Target, a transposase family protein from Exiguobacterium (possibly one domain of it): MDRTLERLDERLSVTLLSVEESQIHVEARLSSSGASCPRCDCHSSRRHSMYTRTWMDIPEGAIPVSVRLALPKWFCDEYDCAQSVFAERLEWLPSYNRRSSRLDSQIRALAFSMSALQTERVCSQFGIRISHDAVLRLVYKTSVNEATSPFRRDR

Starting binder, a 124-residue nanobody: DVQLVESGGGLVQPGGSLRLSCAYSGSIYILYDADWYRQAPGKERELVAGIQIGRGGFADSTNYADSVKGRFTISRDSAKNTVYLQMNSLKPEDTAVYYCNALMETPRAVAGYWGQGTQVTVSS

The site lay across strands and loops of the target. The binder's CDR1 met target Y51, R53, K73 and Y96, CDR2 rested on the strands around target T54 and S66, and CDR3 reached target P38 and the loop residues from Q83 to S95. Numbering is sequential along each chain, not an antibody scheme, and residues not marked as the target's are the binder's. Every structure, gain, loss and tie described here was computed, not measured.

## Variant 1

The mutations under evaluation were I30->M + P107->D, and the variant was predicted to bind about as tightly as the start. M30 gave up isoleucine's packing on target Y96 and only grazed target N97, while D107 gained a backbone hydrogen bond to target R89. These may have offset each other. The start remained the working design.

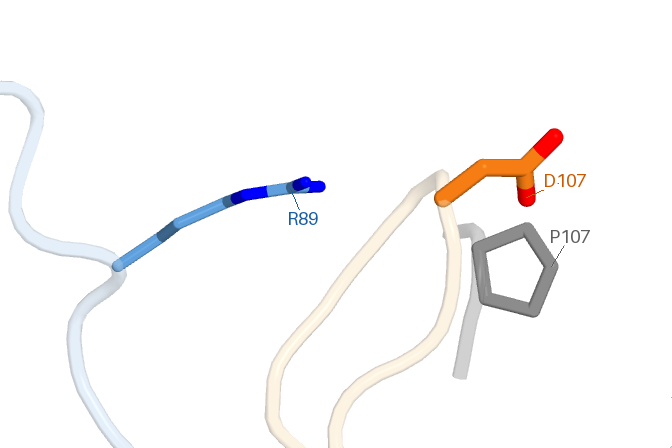
P107->D beside target R89, with the old side chain gray, the new one orange and the target blue. These views use one predicted model apiece and draw its polar contacts as dashes; a bond that most other predictions lack is treated as absent in the text.

## Variant 2

G112->A registered as a possible affinity gain. Alanine kept glycine's backbone hydrogen bonds to target Q83 and V85 and added packing on V85. A methyl group against this hydrophobic neighbor probably outweighed the loss of the salt bridge between D35 and target K73. This became the working design.

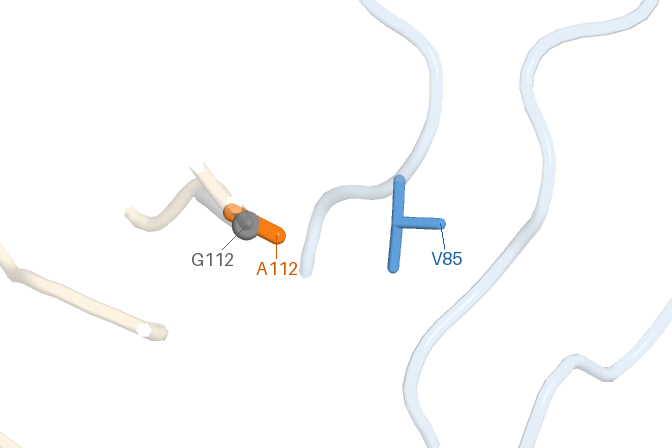
G112->A beside target V85.

## Variant 3

With I30->V + F58->P swapped in, predicted binding stayed near that of the working design. V30 settled against target S95. Phenylalanine had covered target T54, S66, V67 and R68, whereas proline retained only T54. The contacts did not explain why that loss cost so little, and neither mutation was kept.

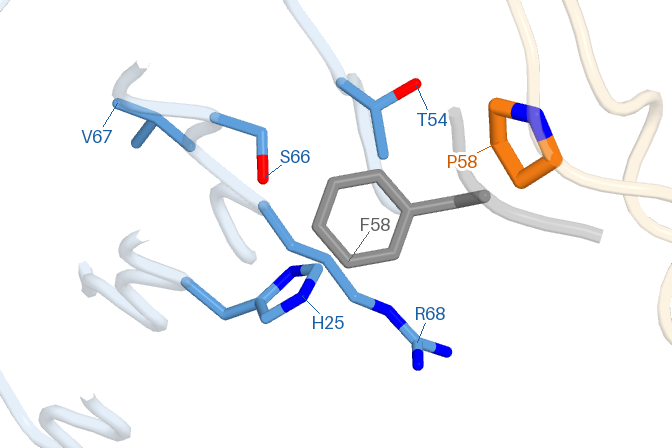
F58->P beside target H25, T54, S66, V67 and R68.

## Variant 4

F58->Y + V110->D pushed predicted binding sharply downward. No reliable pose emerged, and the pair was dropped. V110 had packed on target A87 and R89, so a charge there may have been costly to bury, but the two mutations could not be separated.

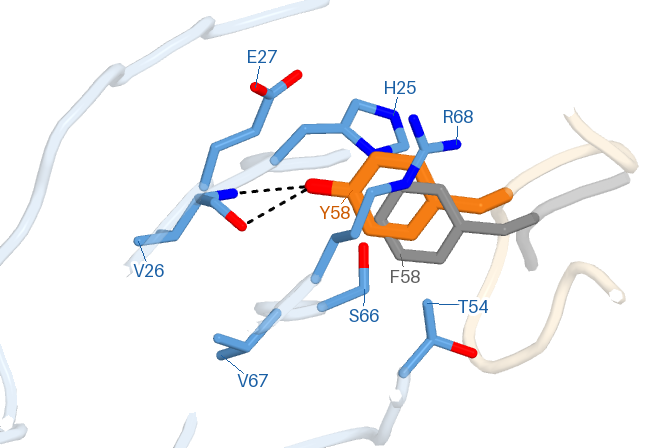
F58->Y with target H25, E27, T54 and R68.

## Variant 5

Next came A109->N, which gave a far looser predicted binder. Alanine had rested on target P38, and with asparagine the complex could not be placed confidently. A polar amide may have fitted poorly against the proline ring in this pose. It was discarded.

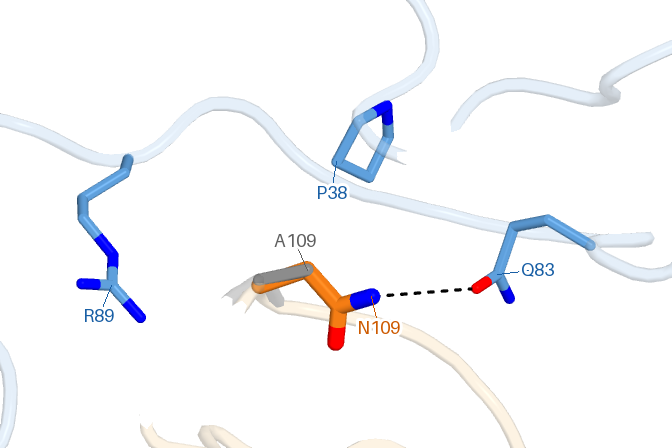
A109->N with target P38, Q83 and R89.

## Variant 6

G54->L + G56->K was flagged as a likely large affinity loss. G54 had skimmed target T54, and the backbone of G56 had hydrogen-bonded to target S66. The variant had no dependable pose and was dropped. Glycine permits turns that other residues resist, so either mutation could have distorted CDR2.

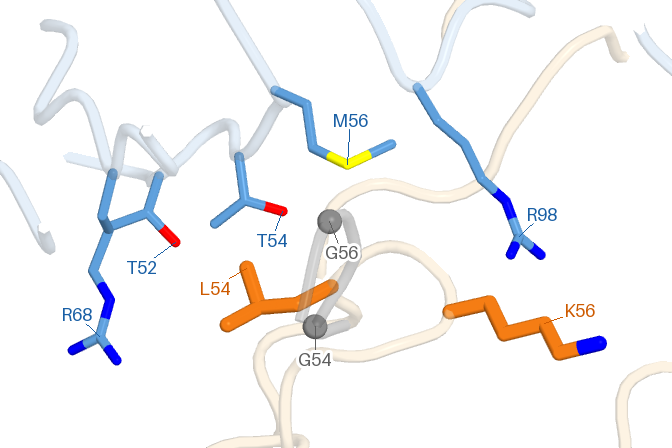
G54->L + G56->K laid onto the earlier pose, with target T52, T54, R68 and R98.

## Variant 7

Swapping in A111->L left a weaker predicted binder. Leucine traded alanine's contact with target F86 for packing on target P38 and Q83. Contacts also appeared elsewhere, including the D35 salt bridge to target K73, so the loss had no evident cause. The working design kept A111.

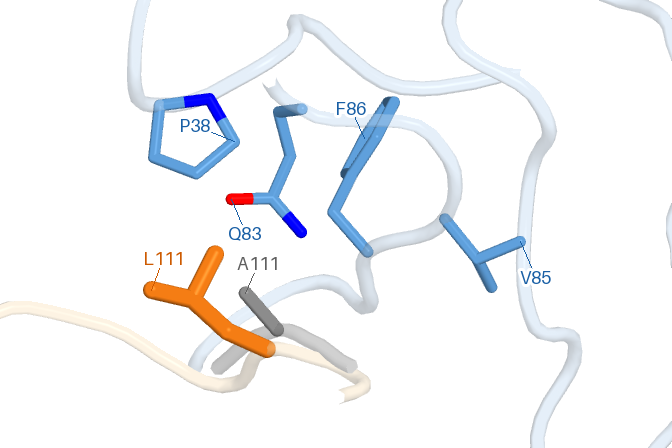
A111->L with target P38, Q83, V85 and F86.

## Variant 8

I28->R + A109->G moved predicted binding upward. I28 had hardly reached target Y96, and R28 found no stable partner. G109 only brushed target P38 and R89, but R108 now packed on P38, A111 on target Q83 and I30 on target Y96, while Y29 left target S95. The loops may have settled more closely, though neither mutation could be credited alone. Both entered the working design.

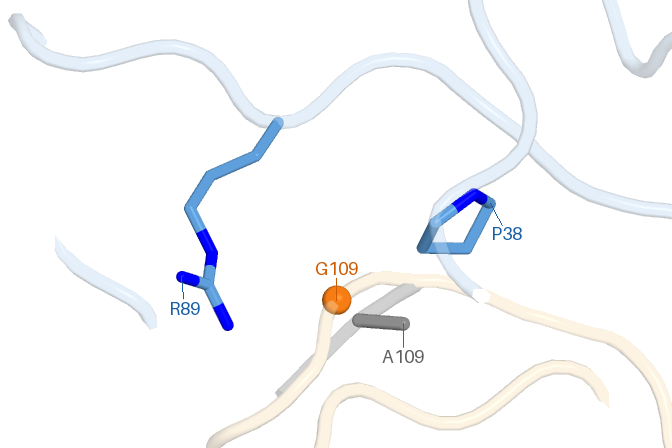
A109->G beside target P38 and R89.

## Variant 9

Y32->L was evaluated alone, and the result was a looser binder in the model. Leucine still packed on target Y51 and R53 but could not make tyrosine's hydrogen bond to R53. That loss, along with R108 leaving target P38 and A111 leaving target F86, probably outweighed gains elsewhere. The working design was unchanged.

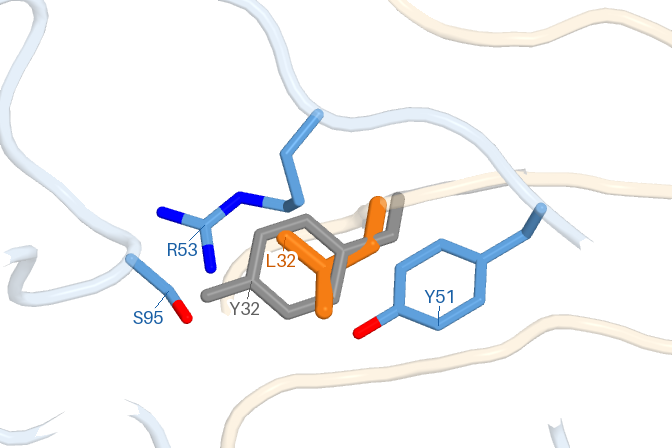
Y32->L with target Y51, R53 and S95.

## Variant 10

Y32->L + A111->W registered as a possible affinity gain. L32 again packed without the hydrogen bond, while W111 left target F86 and spread over target P38, R39 and Q83. The pose shifted: Y37 hydrogen-bonded to target H48 and D35 regained target K73, while Q52 and R55 lost hydrogen bonds and E105 lost its salt bridge to target R89.

Since Y32->L alone had been unfavorable, tryptophan made the difference in this pair. Its broad ring probably suited the proline and arginine surface in a way that leucine at 111 had not. Both mutations were carried forward.

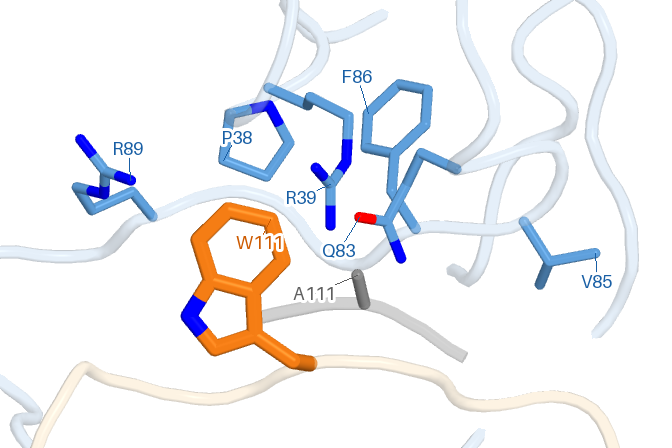
A111->W with target P38, R39, Q83 and F86.

## Variant 11

With G56->D in place, expected binding was much like the working design's. Glycine had only skirted target H25, T54 and S66, whereas aspartate packed on T54 and hydrogen-bonded to it. The cost of removing water from the charge may have cancelled the benefit. Glycine stayed, although it was evidently not essential in this pose.

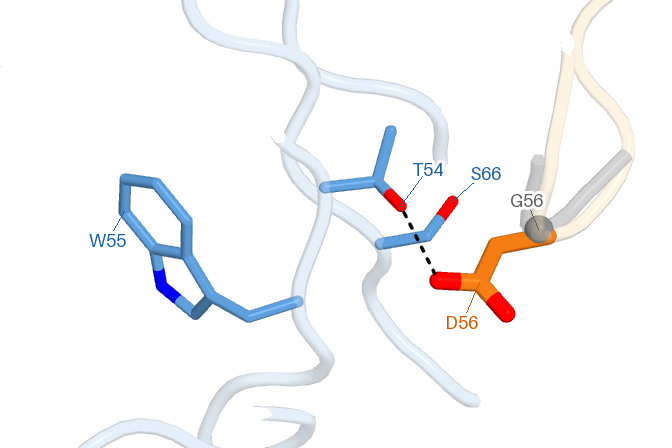
G56->D with target T54, W55 and S66.

## Variant 12

F58->Y + V110->W drove predicted binding far down, leaving no trustworthy pose. V110 had sat lightly among target Y51, R53, A87 and S95, where tryptophan might not have fitted. With position 58 also changed, the cause remained open, and the pair was dropped.

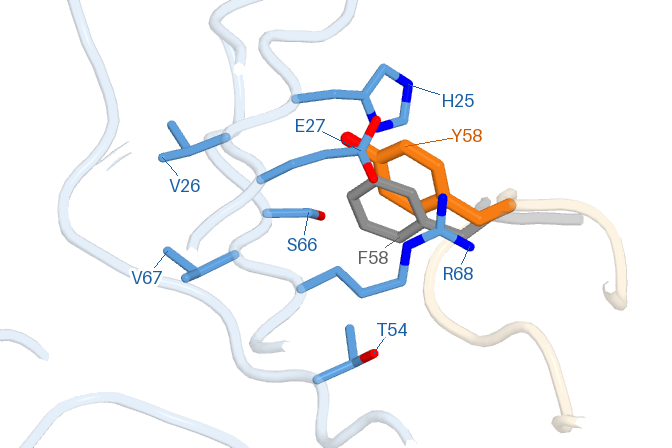
F58->Y laid onto the earlier pose, with target H25, E27, T54 and R68.

## Variant 13

The mutation tested was G109->D, and the variant was predicted to bind as tightly as the working design. Aspartate kept the backbone hydrogen bond to target S95 and packed on target R89, but packing slipped at D33, L103 and E105. Position 109 had moved away from target P38, which may explain why aspartate was tolerated where asparagine had not been. It was not kept.

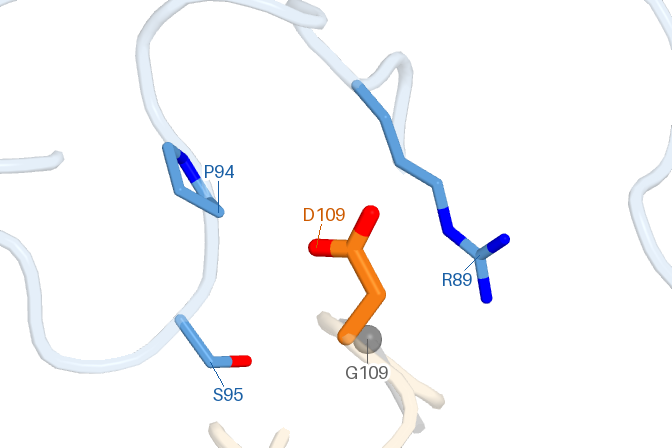
G109->D with target R89, P94 and S95.

## Variant 14

R28->I + F58->Y came out as probably neutral for affinity. Either residue at 28 hydrogen-bonded to target Y96 through the backbone. Y58 gained a hydrogen bond to target E27 but left target T54, S66 and V67. Tyrosine's tolerance here pointed to position 110 as the trouble in variant 12 and, less directly, variant 4. Neither mutation was adopted.

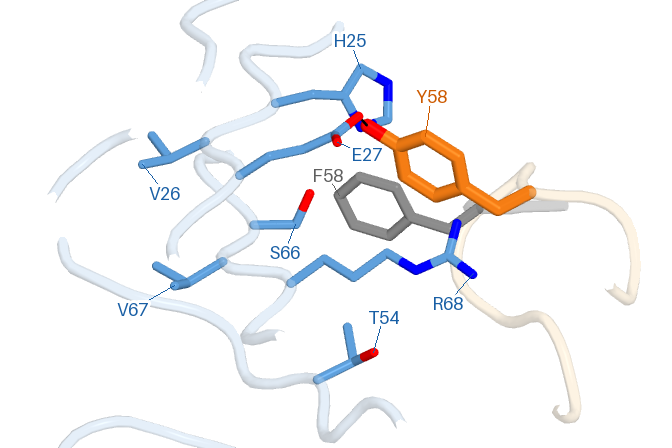
F58->Y with target H25, E27, T54 and R68.

## Variant 15

Swapping in A59->M left predicted binding about level. The backbone hydrogen bond to target R68 gave way to a glancing contact, and the longer side chain apparently found nothing to fill. A59 stayed.

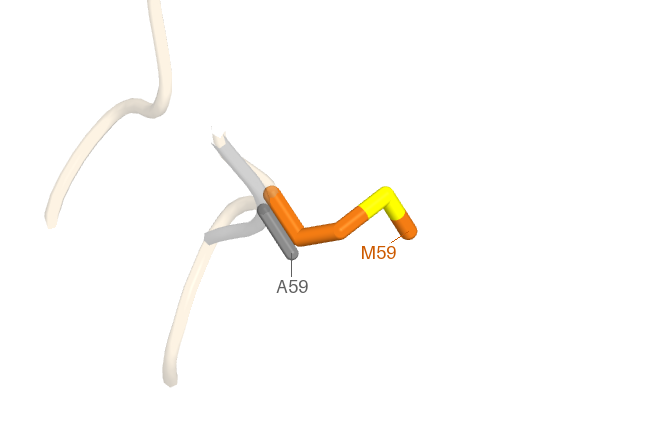
A59->M, with no target residue close enough to draw.

## Variant 16

T106->F pushed computed binding steeply downward. Its backbone hydrogen bond to target S95 survived, but the ring gained no packing. E105 lost its packing on target R53, and A112 its hydrogen bond to target Q83. Despite new contacts elsewhere, the bulk may have unsettled CDR3, and the mutation was dropped.

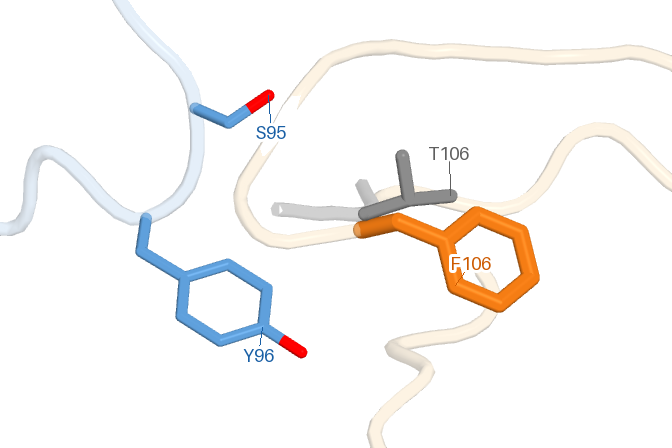
T106->F beside target S95 and Y96.

## Variant 17

D33->Y + W111->M, when evaluated, gave a far looser predicted binder. D33 had packed on target Y51 and formed a salt bridge with target K73, and W111 had covered target P38, R39 and Q83. The binder took a different pose in which neither new residue held a lasting contact. Either loss could have been responsible, and neither mutation was kept.

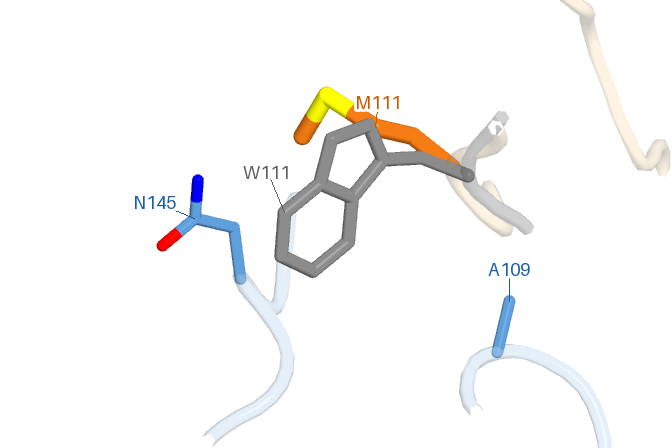
W111->M with the old binder laid onto the new pose, beside target A109 and N145.

## The final design

The best design was variant 10, carrying I28->R + Y32->L + A109->G + A111->W + G112->A. It had a confidently modelled interface and was predicted to bind far better than the start.

Final sequence: DVQLVESGGGLVQPGGSLRLSCAYSGSRYILLDADWYRQAPGKERELVAGIQIGRGGFADSTNYADSVKGRFTISRDSAKNTVYLQMNSLKPEDTAVYYCNALMETPRGVWAYWGQGTQVTVSS

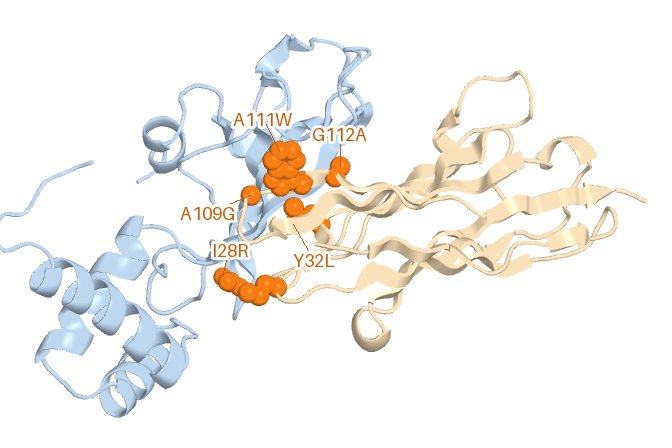
The whole final complex, with the target pale blue, the binder pale orange and side chains that differ from the start as orange spheres.

## What the target wants

The predictions favored a broad aromatic at 111 over target P38, R39 and Q83, tested alongside L32, and a small hydrophobic residue at 112 against target V85. The final interface also rested on acidic side chains facing basic ones: D33 and D35 at target K73, and E105 at target R53 and R98. L32 and L103 supplied hydrophobic packing on target Y51, and I30 on target Y96. F58 covered the strands widely, though variants with tyrosine or proline there could hold level.

The predictions argued against phenylalanine at 106, leucine at 111, leucine at 32 without W111, and asparagine at 109 while it faced target P38. Charge or bulk at 110, enlarging both G54 and G56, and replacing D33 and W111 together were also disfavored, though these were seen only in paired mutations. New hydrogen bonds at 56, 58 and 107 brought no net predicted gain in the variants that made them.